# Antibody changes at the interface with an SpnB-like Rossmann fold protein

The target is the SpnB-like Rossmann fold domain-containing protein of Actinoplanes sp. DH11.

Target sequence: LYEVQLLPAAAVEPIGDVDLVEVGGDPDVHVATSVVLARLQEALLTDRRLVVVTRGEDLALAAVRGLVRSAQSEHPGRFVLVDT

Starting antibody Fv, with heavy (HC) and light (LC) chains each numbered sequentially: VH: EVQLQESGPSLVKPSQTLSLTCSVTGDSLLFVVWSWIRKFPGNKLEYMGYILFDGSAGYHPSLKSRISITRDTSKNQYYLQLNSVTTEDTATYYCASDTDGVWGAGTTVTVSS VL: DIVLTQSPATLSVTPGDSVSLSCRASQSIRNYLHWYQQKSHESPRLLIKYASQLLSGIPSRFSGSGSGTDFTLSINSVETEDFGMYFCQQRSETPRTFGGGTKLEIK

Predicted structure:
Amino acid sequence: LYEVQLLPAAAVEPIGDVDLVEVGGDPDVHVATSVVLARLQEALLTDRRLVVVTRGEDLALAAVRGLVRSAQSEHPGRFVLVDT
Amino acid sequence: EVQLQESGPSLVKPSQTLSLTCSVTGDSLLFVVWSWIRKFPGNKLEYMGYILFDGSAGYHPSLKSRISITRDTSKNQYYLQLNSVTTEDTATYYCASDTDGVWGAGTTVTVSS
Amino acid sequence: DIVLTQSPATLSVTPGDSVSLSCRASQSIRNYLHWYQQKSHESPRLLIKYASQLLSGIPSRFSGSGSGTDFTLSINSVETEDFGMYFCQQRSETPRTFGGGTKLEIK
């Protein structure tokens, strides 16, 4: 539902379709990271950008944020992390 | 820098299975789509399929009945298996990082009696 | 499958000439078009991503343009190391497909 982009519009890569995934509640860490990993890989395969929204301060959500930050490092401009 | 190298037989007989290995060295990136591509005589390229980090694979529809792409993460290797080959499968086979556009050197495979 | 048609099939030029290579898609692929170079006995080398984004380390004499169905790779002042095959690749749909290639050769 939310689409948040903090990147300059003309800075890096062409703007493609944007997907959104939200992770909240109290998920098992392995489930949460596996779901997000699958979405990150799909974004790379389809050349889409992905916005990952995390809601809460659970340990599983911290692991998800770490995973997304690693993907951001490998692929600047492809992924956005929104921590609510 | 990531580096890729293909290995396997240079000659395969019709109806046999072609098996190739892609060895990956250099930077160990987590978020990469790994692929196999072949170049036929006459310079036509065909994207054969890919494998994701979680081991799931996708294949070109014309090959899906006889192709398999698998991974051994402990060895940092990716494998191509193509069953029931014919002379039309004669090509140079490449593995590649689909995400980064980095290709291996290629290995030429001839399918002949 | 999206068909990519490259023209001309062969382009014979003298070093110093400026050239343009064409890639046309059978349907719109927006800007999801990459360009590769392959010299004799070498692996393909990615030159341009997304129609126009020149990769780091690629000489600035290379440039790409176009969107939708018509794309162009341009080389200003061809150098001897530029001779070889050039392929376009679409990334808009699976399966990913390639053009038939353009051979750039010395006249």
């Amino acid at each position: 539902l939310y689409e948040v982009q903090l990147l300059p519009a003309a800075a890096v890569e062409p703007i493609g379709d944007v997907d959104l995934v939200e992770v909240g509640g109290d998920p098992d860490v392995h489930v949460a990271t596996s779901v997000v990993l699958a979405r990150l890989q799909e974004a790379l395969l389809t050349d889409r950008r992905l916005v990952v929204v995390t809601r809460g301060e659970d340990l599983a959500l911290a692991a998800v944020r770490g995973l997304v930050r690693s993907a951001q490092s490998e692929h600047p401009g492809r992924f956005v992390l929104v921590d609510t | 820098e990531v580096q890729l190298q293909e290995s396997g037989p240079s000659l395969v007989k019709p109806s046999q299975t072609l098996s190739l290995t892609c060895s990956v060295t250099g930077d160990s990136l987590l978020f990469v789509v790994w692929s196999w591509i072949r170049k036929f005589p006459g310079n036509k390229l065909e994207y054969m399929g890919y494998i994701l980090f979680d081991g799931s694979a996708g294949y070109h529809p014309s090959l899906k009945s006889r192709i398999s792409i698998t991974r051994d993460t402990s060895k940092n290797q990716y494998y191509l298996q193509l069953n029931s080959v014919t002379t039309e499968d004669t090509a140079t086979y490449y593995c590649a990082s689909d995400t980064d556009g980095v290709w291996g050197a290629g290995t030429t495979v001839t399918v002949s009696s | 499958d999206i068909v990519l048609t490259q023209s001309p099939a062969t382009l014979s030029v003298t070093p110093g000439d400026s050239v343009s290579l064409s890639c046309r898609a059978s349907q719109s692929i927006r800007n999801y078009l990459h360009w590769y170079q392959q010299k004799s006995h070498e692996s393909p080398r990615l030159l341009i991503k997304y129609a126009s984004q020149l990769l780091s380390g690629i000489p600035s004499r290379f440039s790409g343009s176009g969107s939708g169905t018509d794309f162009t790779l341009s080389i200003n002042s061809v150098e001897t190391e530029d001779f070889g095959m050039y392929f376009c690749q679409q990334r808009s749909e699976t399966p990913r497909t390639f053009g038939g290639g353009t051979k750039l050769e010395i006249k």

All structures and outcomes here come from computational predictions of the interface, not from measurements.

## The Asp47 loop and the adjoining helix

Round 1 puts arginine in place of LC Tyr50, which lies against target Asp47 and hydrogen-bonds to it. (Residues without HC or LC belong to the target.) The predicted affinity exceeds that of the starting design, and the variant becomes the parent, the design on which further changes are made. The arginine rests on Asp47 and bonds to its backbone. Positive charge probably suits this acidic neighbor, despite the nearby Arg78.

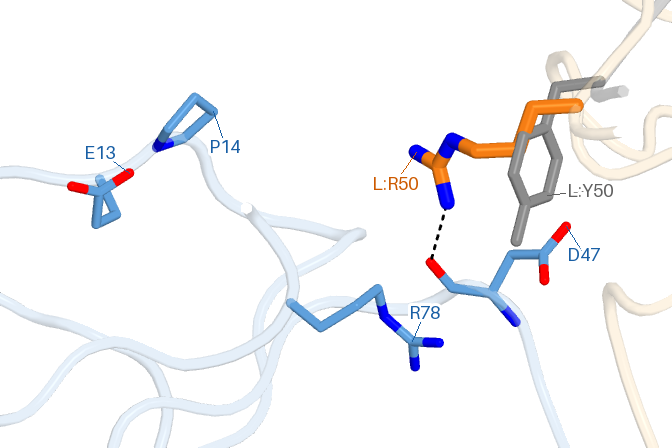
Arginine (orange) in place of LC Tyr50 (gray), with target Glu13, Pro14, Asp47 and Arg78 in blue. The close-ups each come from a single predicted structure, whose polar contacts are dashed; the description keeps to bonds found in a majority of the models.

Round 2 puts glycine in place of HC Tyr50, which contacts Leu45. Under this change, predicted binding is far worse, and the parent stays. No reliable binding arrangement emerges, so the new contacts are unknown. Removing the ring plausibly deprives Leu45 of a hydrophobic partner.

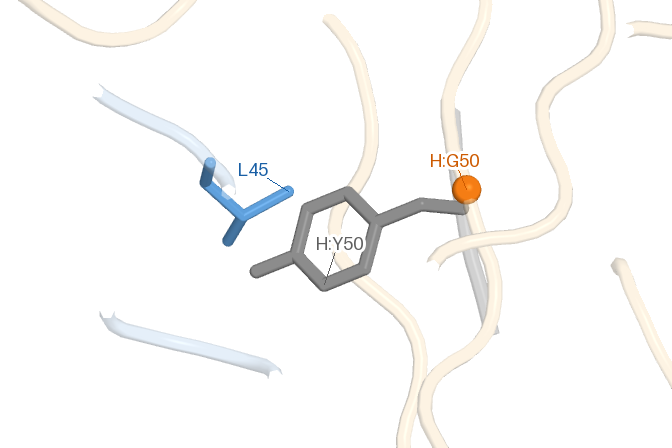
Glycine in place of HC Tyr50, overlaid on the parent's pose, with target Leu45.

## The helical face around Leu37 and Glu74

Round 3 combines leucine in place of HC Phe31 with valine in place of HC Leu52. The phenylalanine sits among Leu37, Leu40, Leu67, Ser70, Ala71 and Glu74, while HC Leu52 touches Gln41 and Glu42. What the pair does is sharply reduce predicted binding, and it is dropped. The variant cannot be placed with confidence. Smaller side chains may underfill this surface, though neither change can be blamed alone.

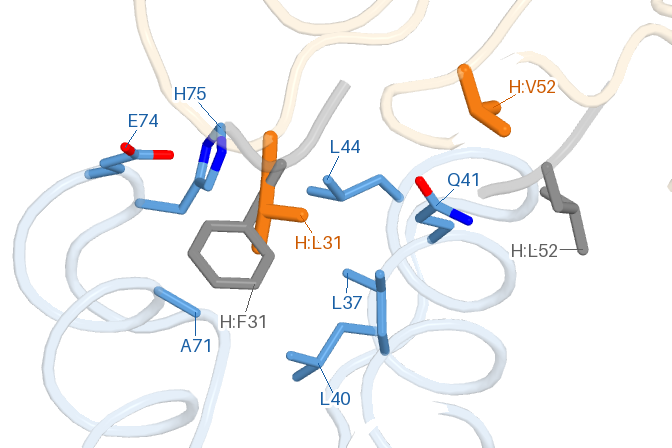
Leucine in place of HC Phe31 and valine in place of HC Leu52, with target residues including Leu37, Gln41 and Glu74.

Round 4 puts aspartate in place of HC Leu30, whose backbone hydrogen-bonds to Glu74. The computed affinity roughly equals that of the parent, which is retained. The bond survives, presumably because it needs no particular side chain, although the aspartate brings a like charge close to Glu74.

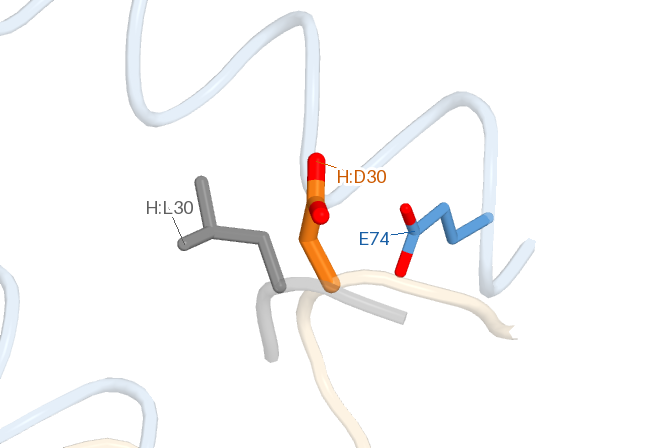
Aspartate in place of HC Leu30, with target Glu74.

## The charged margins

Round 5 pairs asparagine in place of HC Asp98 with lysine in place of LC Ser92. The aspartate only grazes Leu44, and the serine brushes Thr46 and Arg48. Under these changes, modelled binding is better, and both enter the parent. The asparagine has no consistent target contact, and the lysine just reaches Asp17, Thr46 and Arg48. Elsewhere, LC Arg30 gains a salt bridge with Asp17, HC Leu52 meets Ala38, and LC Arg91 loses its salt bridge with Asp47. A more positive antibody may suit the acidic loops, but the two contributions cannot be separated.

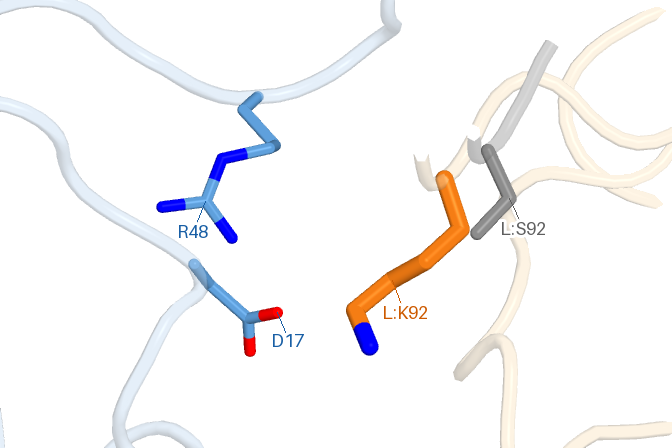
Lysine in place of LC Ser92, with target Asp17 and Arg48.

Round 6 again puts aspartate in place of HC Leu30, which still bonds to Glu74 through its backbone. On the updated parent, the change reduces predicted binding and is discarded. The bond and the like-charge approach recur, but now HC Val32 loses its backbone bond to Gln41, and HC Leu52 leaves Ala38 and Glu42. These losses may outweigh new LC bonds to Asp17 and Asp47, suggesting that a change's cost depends on its background.

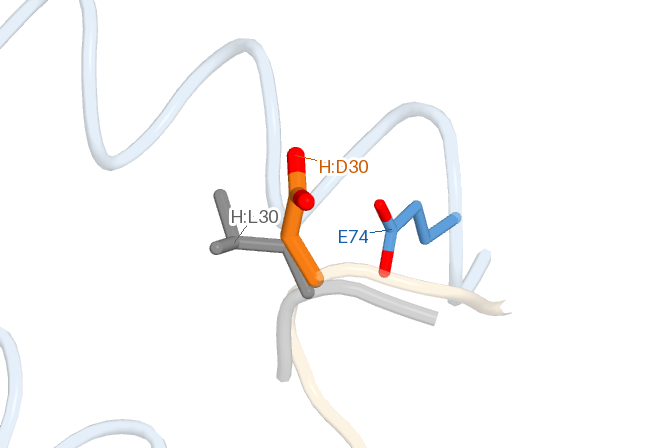
Aspartate in place of HC Leu30, shown with target Glu74.

Round 7 puts threonine in place of LC Arg91, which lies along Thr46 and Asp47 and shares a backbone-to-backbone hydrogen bond with the latter. The expected affinity trails that of the parent, so arginine stays. Threonine touches and bonds to Asp47 but gives up Thr46 and the backbone pairing, while several HC contacts rearrange. The shorter side chain probably supports this loop less well.

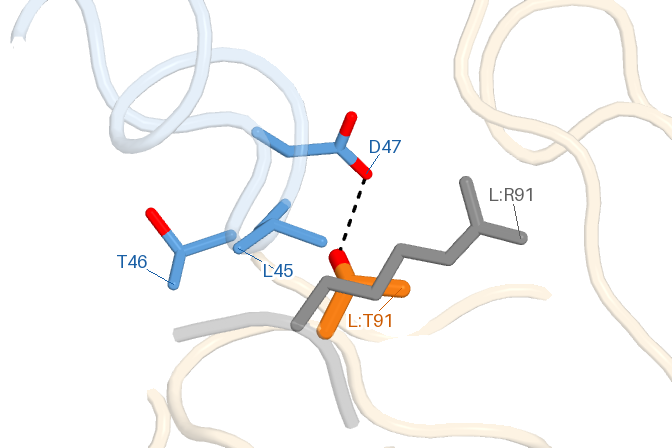
Threonine in place of LC Arg91, with target Leu45, Thr46 and Asp47.

## Gln41 and its hydrophobic surroundings

Round 8 puts glutamate in place of HC Val33, which touches Gln41 and Leu45. Under this change, computed binding is much worse, and valine is kept. The glutamate retains only Leu45. Holding a carboxylate against a hydrophobic side chain likely costs hydration without supplying a charged partner.

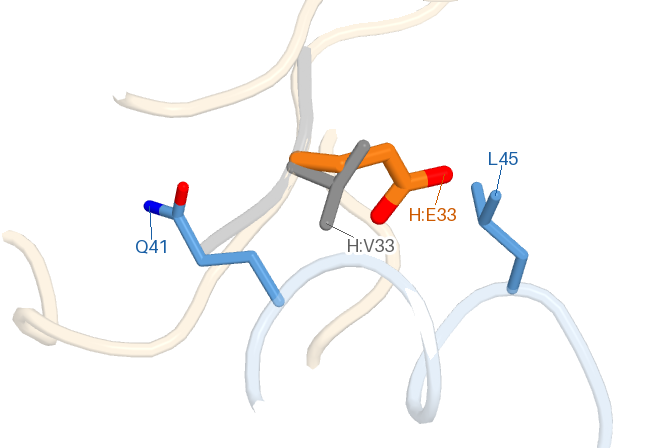
Glutamate in place of HC Val33, with target Gln41 and Leu45.

Round 9 puts serine in place of HC Phe31, which contacts Leu37, Leu40, Ser70, Ala71 and Glu74. The effect is to reduce predicted binding, and the parent stands. Serine hydrogen-bonds to His75 but reproduces none of the ring's packing. This single change suggests that hydrophobic bulk matters here, consistent with round 3.

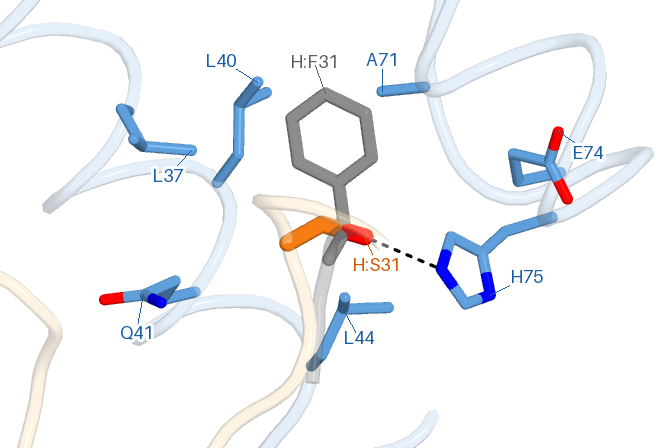
Serine in place of HC Phe31, with target residues including Leu37, Leu40, Ala71 and His75.

Round 10 combines valine in place of HC Phe53 with tyrosine in place of LC Arg96. The phenylalanine rests on Ser34 and Leu37, and the arginine bonds to the backbones of Leu44 and Leu45. The modelled affinity falls below that of the parent, and neither change is kept. The antibody shifts on the target: valine keeps Leu37 but not Ser34, tyrosine bonds only to Leu45, and HC Phe31 leaves Leu37 and Leu40. Either change could drive this displacement.

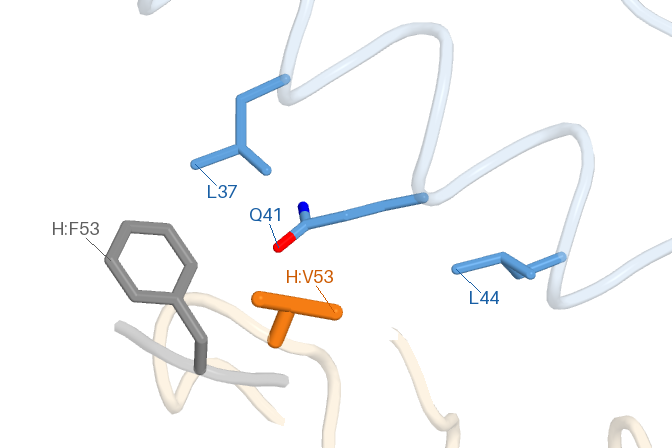
Valine in place of HC Phe53, with the parent overlaid on the new pose and target Leu37, Gln41 and Leu44.

## The third hypervariable loops and the first HC loop

Round 11 pairs asparagine in place of HC Thr99 with glycine in place of LC Lys92. The threonine contacts Leu44 and His75, while the lysine skims Asp17, Thr46 and Arg48. Under the pair, predicted binding is worse, and the parent is unchanged. Asparagine only brushes His75, and glycine does not reach Asp17. Lost packing, lost charge or added flexibility could each contribute.

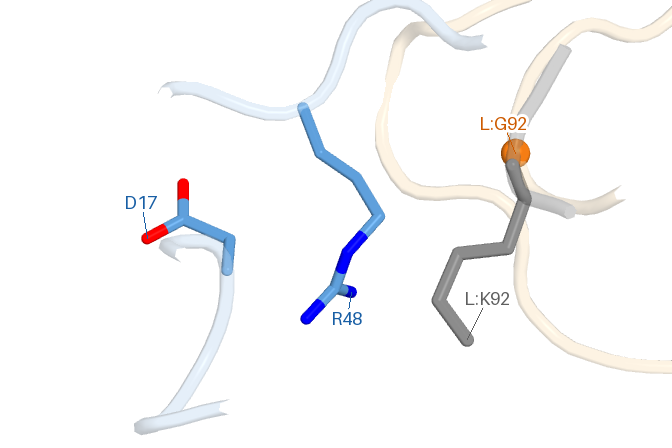
Glycine in place of LC Lys92, with target Asp17 and Arg48.

Round 12 puts histidine in place of LC Arg91, the partner of Thr46 and Asp47. What this does is greatly reduce computed binding, so it is dropped. Histidine touches only Asp47, without the backbone pairing, and the antibody moves, drawing HC Phe31 off Leu37 and Leu40. As in round 7, arginine's reach or charge seems to help seat the whole interface.

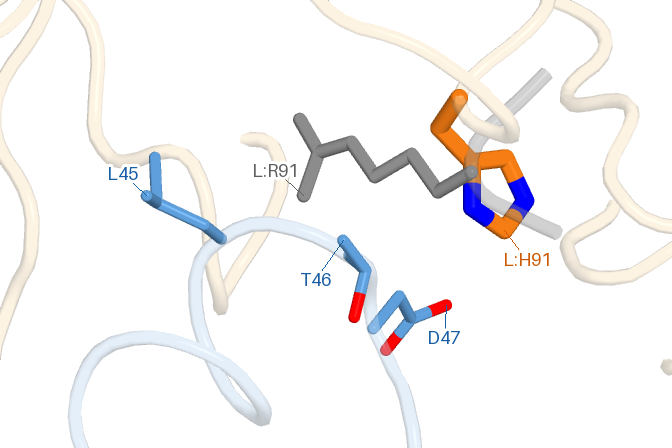
Histidine in place of LC Arg91, with target Leu45, Thr46 and Asp47.

Round 13 puts threonine in place of HC Val32, whose backbone bonds to Gln41. The predicted affinity exceeds that of the parent, and threonine is carried forward. The bond persists. LC Tyr32 gains a hydrogen bond to the Asp17 backbone, while some contacts lapse, including the bond from HC Phe31 to His75. Threonine keeps valine's branched shape and adds a hydroxyl, but the contacts do not clearly explain the gain.

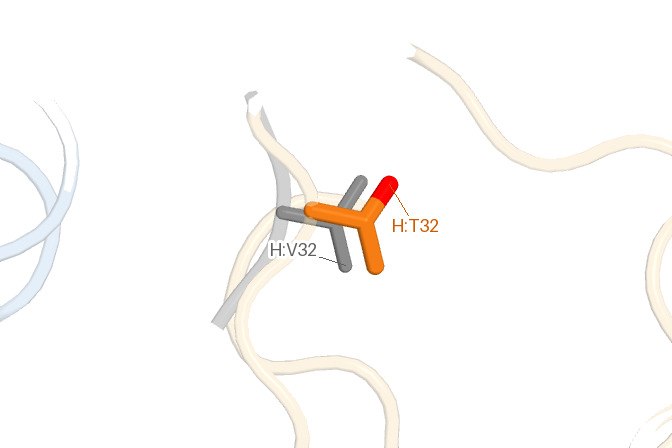
Threonine in place of HC Val32, with no target residue near enough to show.

## The LC contacts from Leu44 to Asp47

Round 14 puts phenylalanine in place of LC Arg96, which hydrogen-bonds to the backbones of Leu44 and Leu45. Under this change, expected binding is far worse, and arginine remains. The prediction yields no dependable placement. Phenylalanine's ring cannot donate those bonds, a likely cause that also fits the smaller setback in round 10, where tyrosine keeps the bond to Leu45.

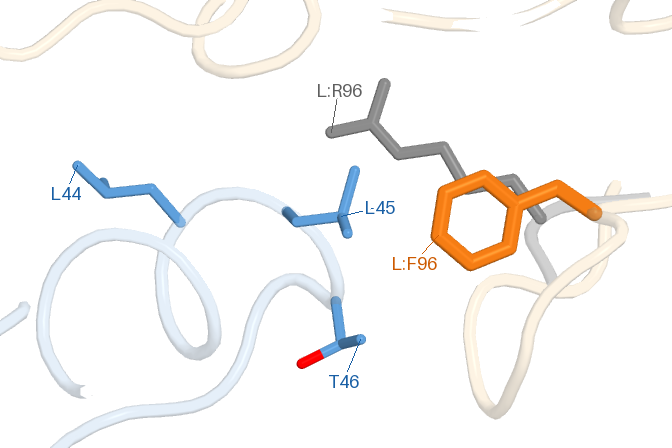
Phenylalanine in place of LC Arg96, with target Leu44, Leu45 and Thr46.

Round 15 puts glutamate in place of LC Arg50, which rests on Asp47 and bonds to its backbone. The change reduces modelled binding and is not adopted. Glutamate forms a salt bridge with Arg49 but loses the backbone bond and sets its charge near Asp47. The order of arginine, then tyrosine, then glutamate suggests that complementing Asp47 matters most here.

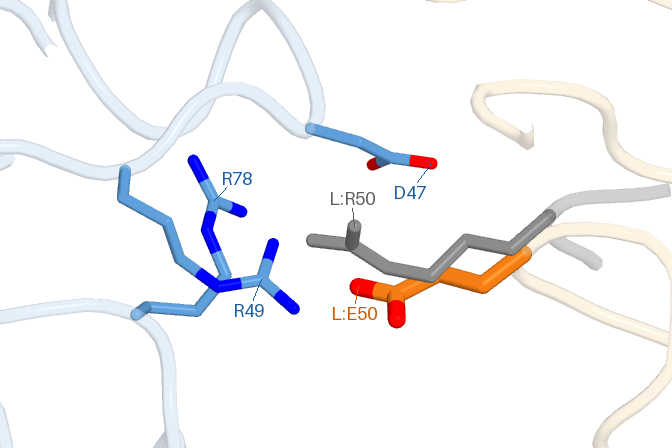
Glutamate in place of LC Arg50, with target Asp47, Arg49 and Arg78.

Round 16 puts lysine in place of LC Tyr32, which lies against Asp47 and bonds to the Asp17 backbone. The predicted affinity trails far behind that of the parent, which stays. Lysine forms salt bridges with both aspartates, yet HC Thr32 and HC Val33 lose their contacts with Gln41. The new ion pairs may not repay the loss of the ring and the disturbance at the helix.

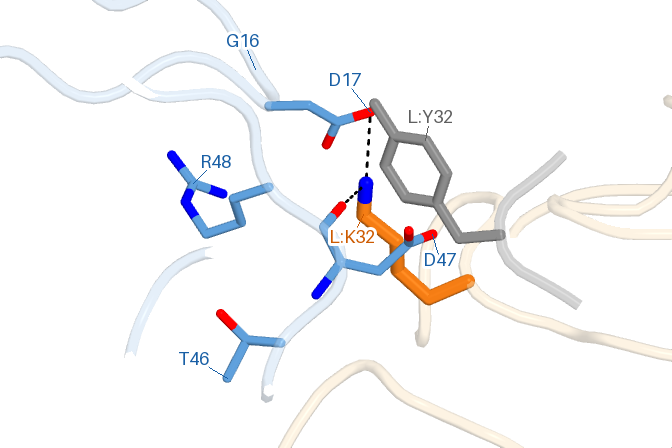
Lysine in place of LC Tyr32, with target residues including Asp17, Asp47 and Arg48.

## The whole interface

The best design is the variant from round 13: VH: EVQLQESGPSLVKPSQTLSLTCSVTGDSLLFTVWSWIRKFPGNKLEYMGYILFDGSAGYHPSLKSRISITRDTSKNQYYLQLNSVTTEDTATYYCASNTDGVWGAGTTVTVSS VL: DIVLTQSPATLSVTPGDSVSLSCRASQSIRNYLHWYQQKSHESPRLLIKRASQLLSGIPSRFSGSGSGTDFTLSINSVETEDFGMYFCQQRKETPRTFGGGTKLEIK

It carries threonine in place of HC Val32, asparagine in place of HC Asp98, arginine in place of LC Tyr50 and lysine in place of LC Ser92. Its predicted binding is far better than that of the starting design, with moderate confidence in the modelled interface.

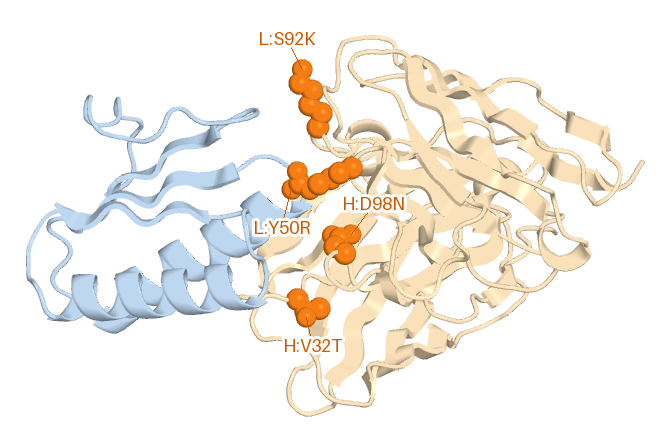
The final complex, with the target pale blue, the antibody pale orange and the changed side chains as orange spheres.

On the target's helices, the predictions favor hydrophobic side chains: phenylalanine at HC 31 between Leu37 and Ala71, tyrosine at HC 50 against Leu45, and valine at HC 33 beside Gln41. HC Leu52, HC Phe53 and HC Thr99 extend this surface, although they are changed only in pairs with other positions. Threonine is preferred over valine at HC 32, whose backbone holds Gln41.

From Leu44 to Asp47, the predictions favor arginines at LC 50, LC 91 and LC 96, all engaging the target's backbone, and tyrosine at LC 32. HC Asn98 and LC Lys92 are supported as a pair. They disfavor shrinking the aromatic anchors, replacing these arginines, and placing acids at HC 33, LC 50 or, less consistently, HC 30. A new salt bridge does not by itself improve predicted binding, especially when existing packing or backbone bonds are lost.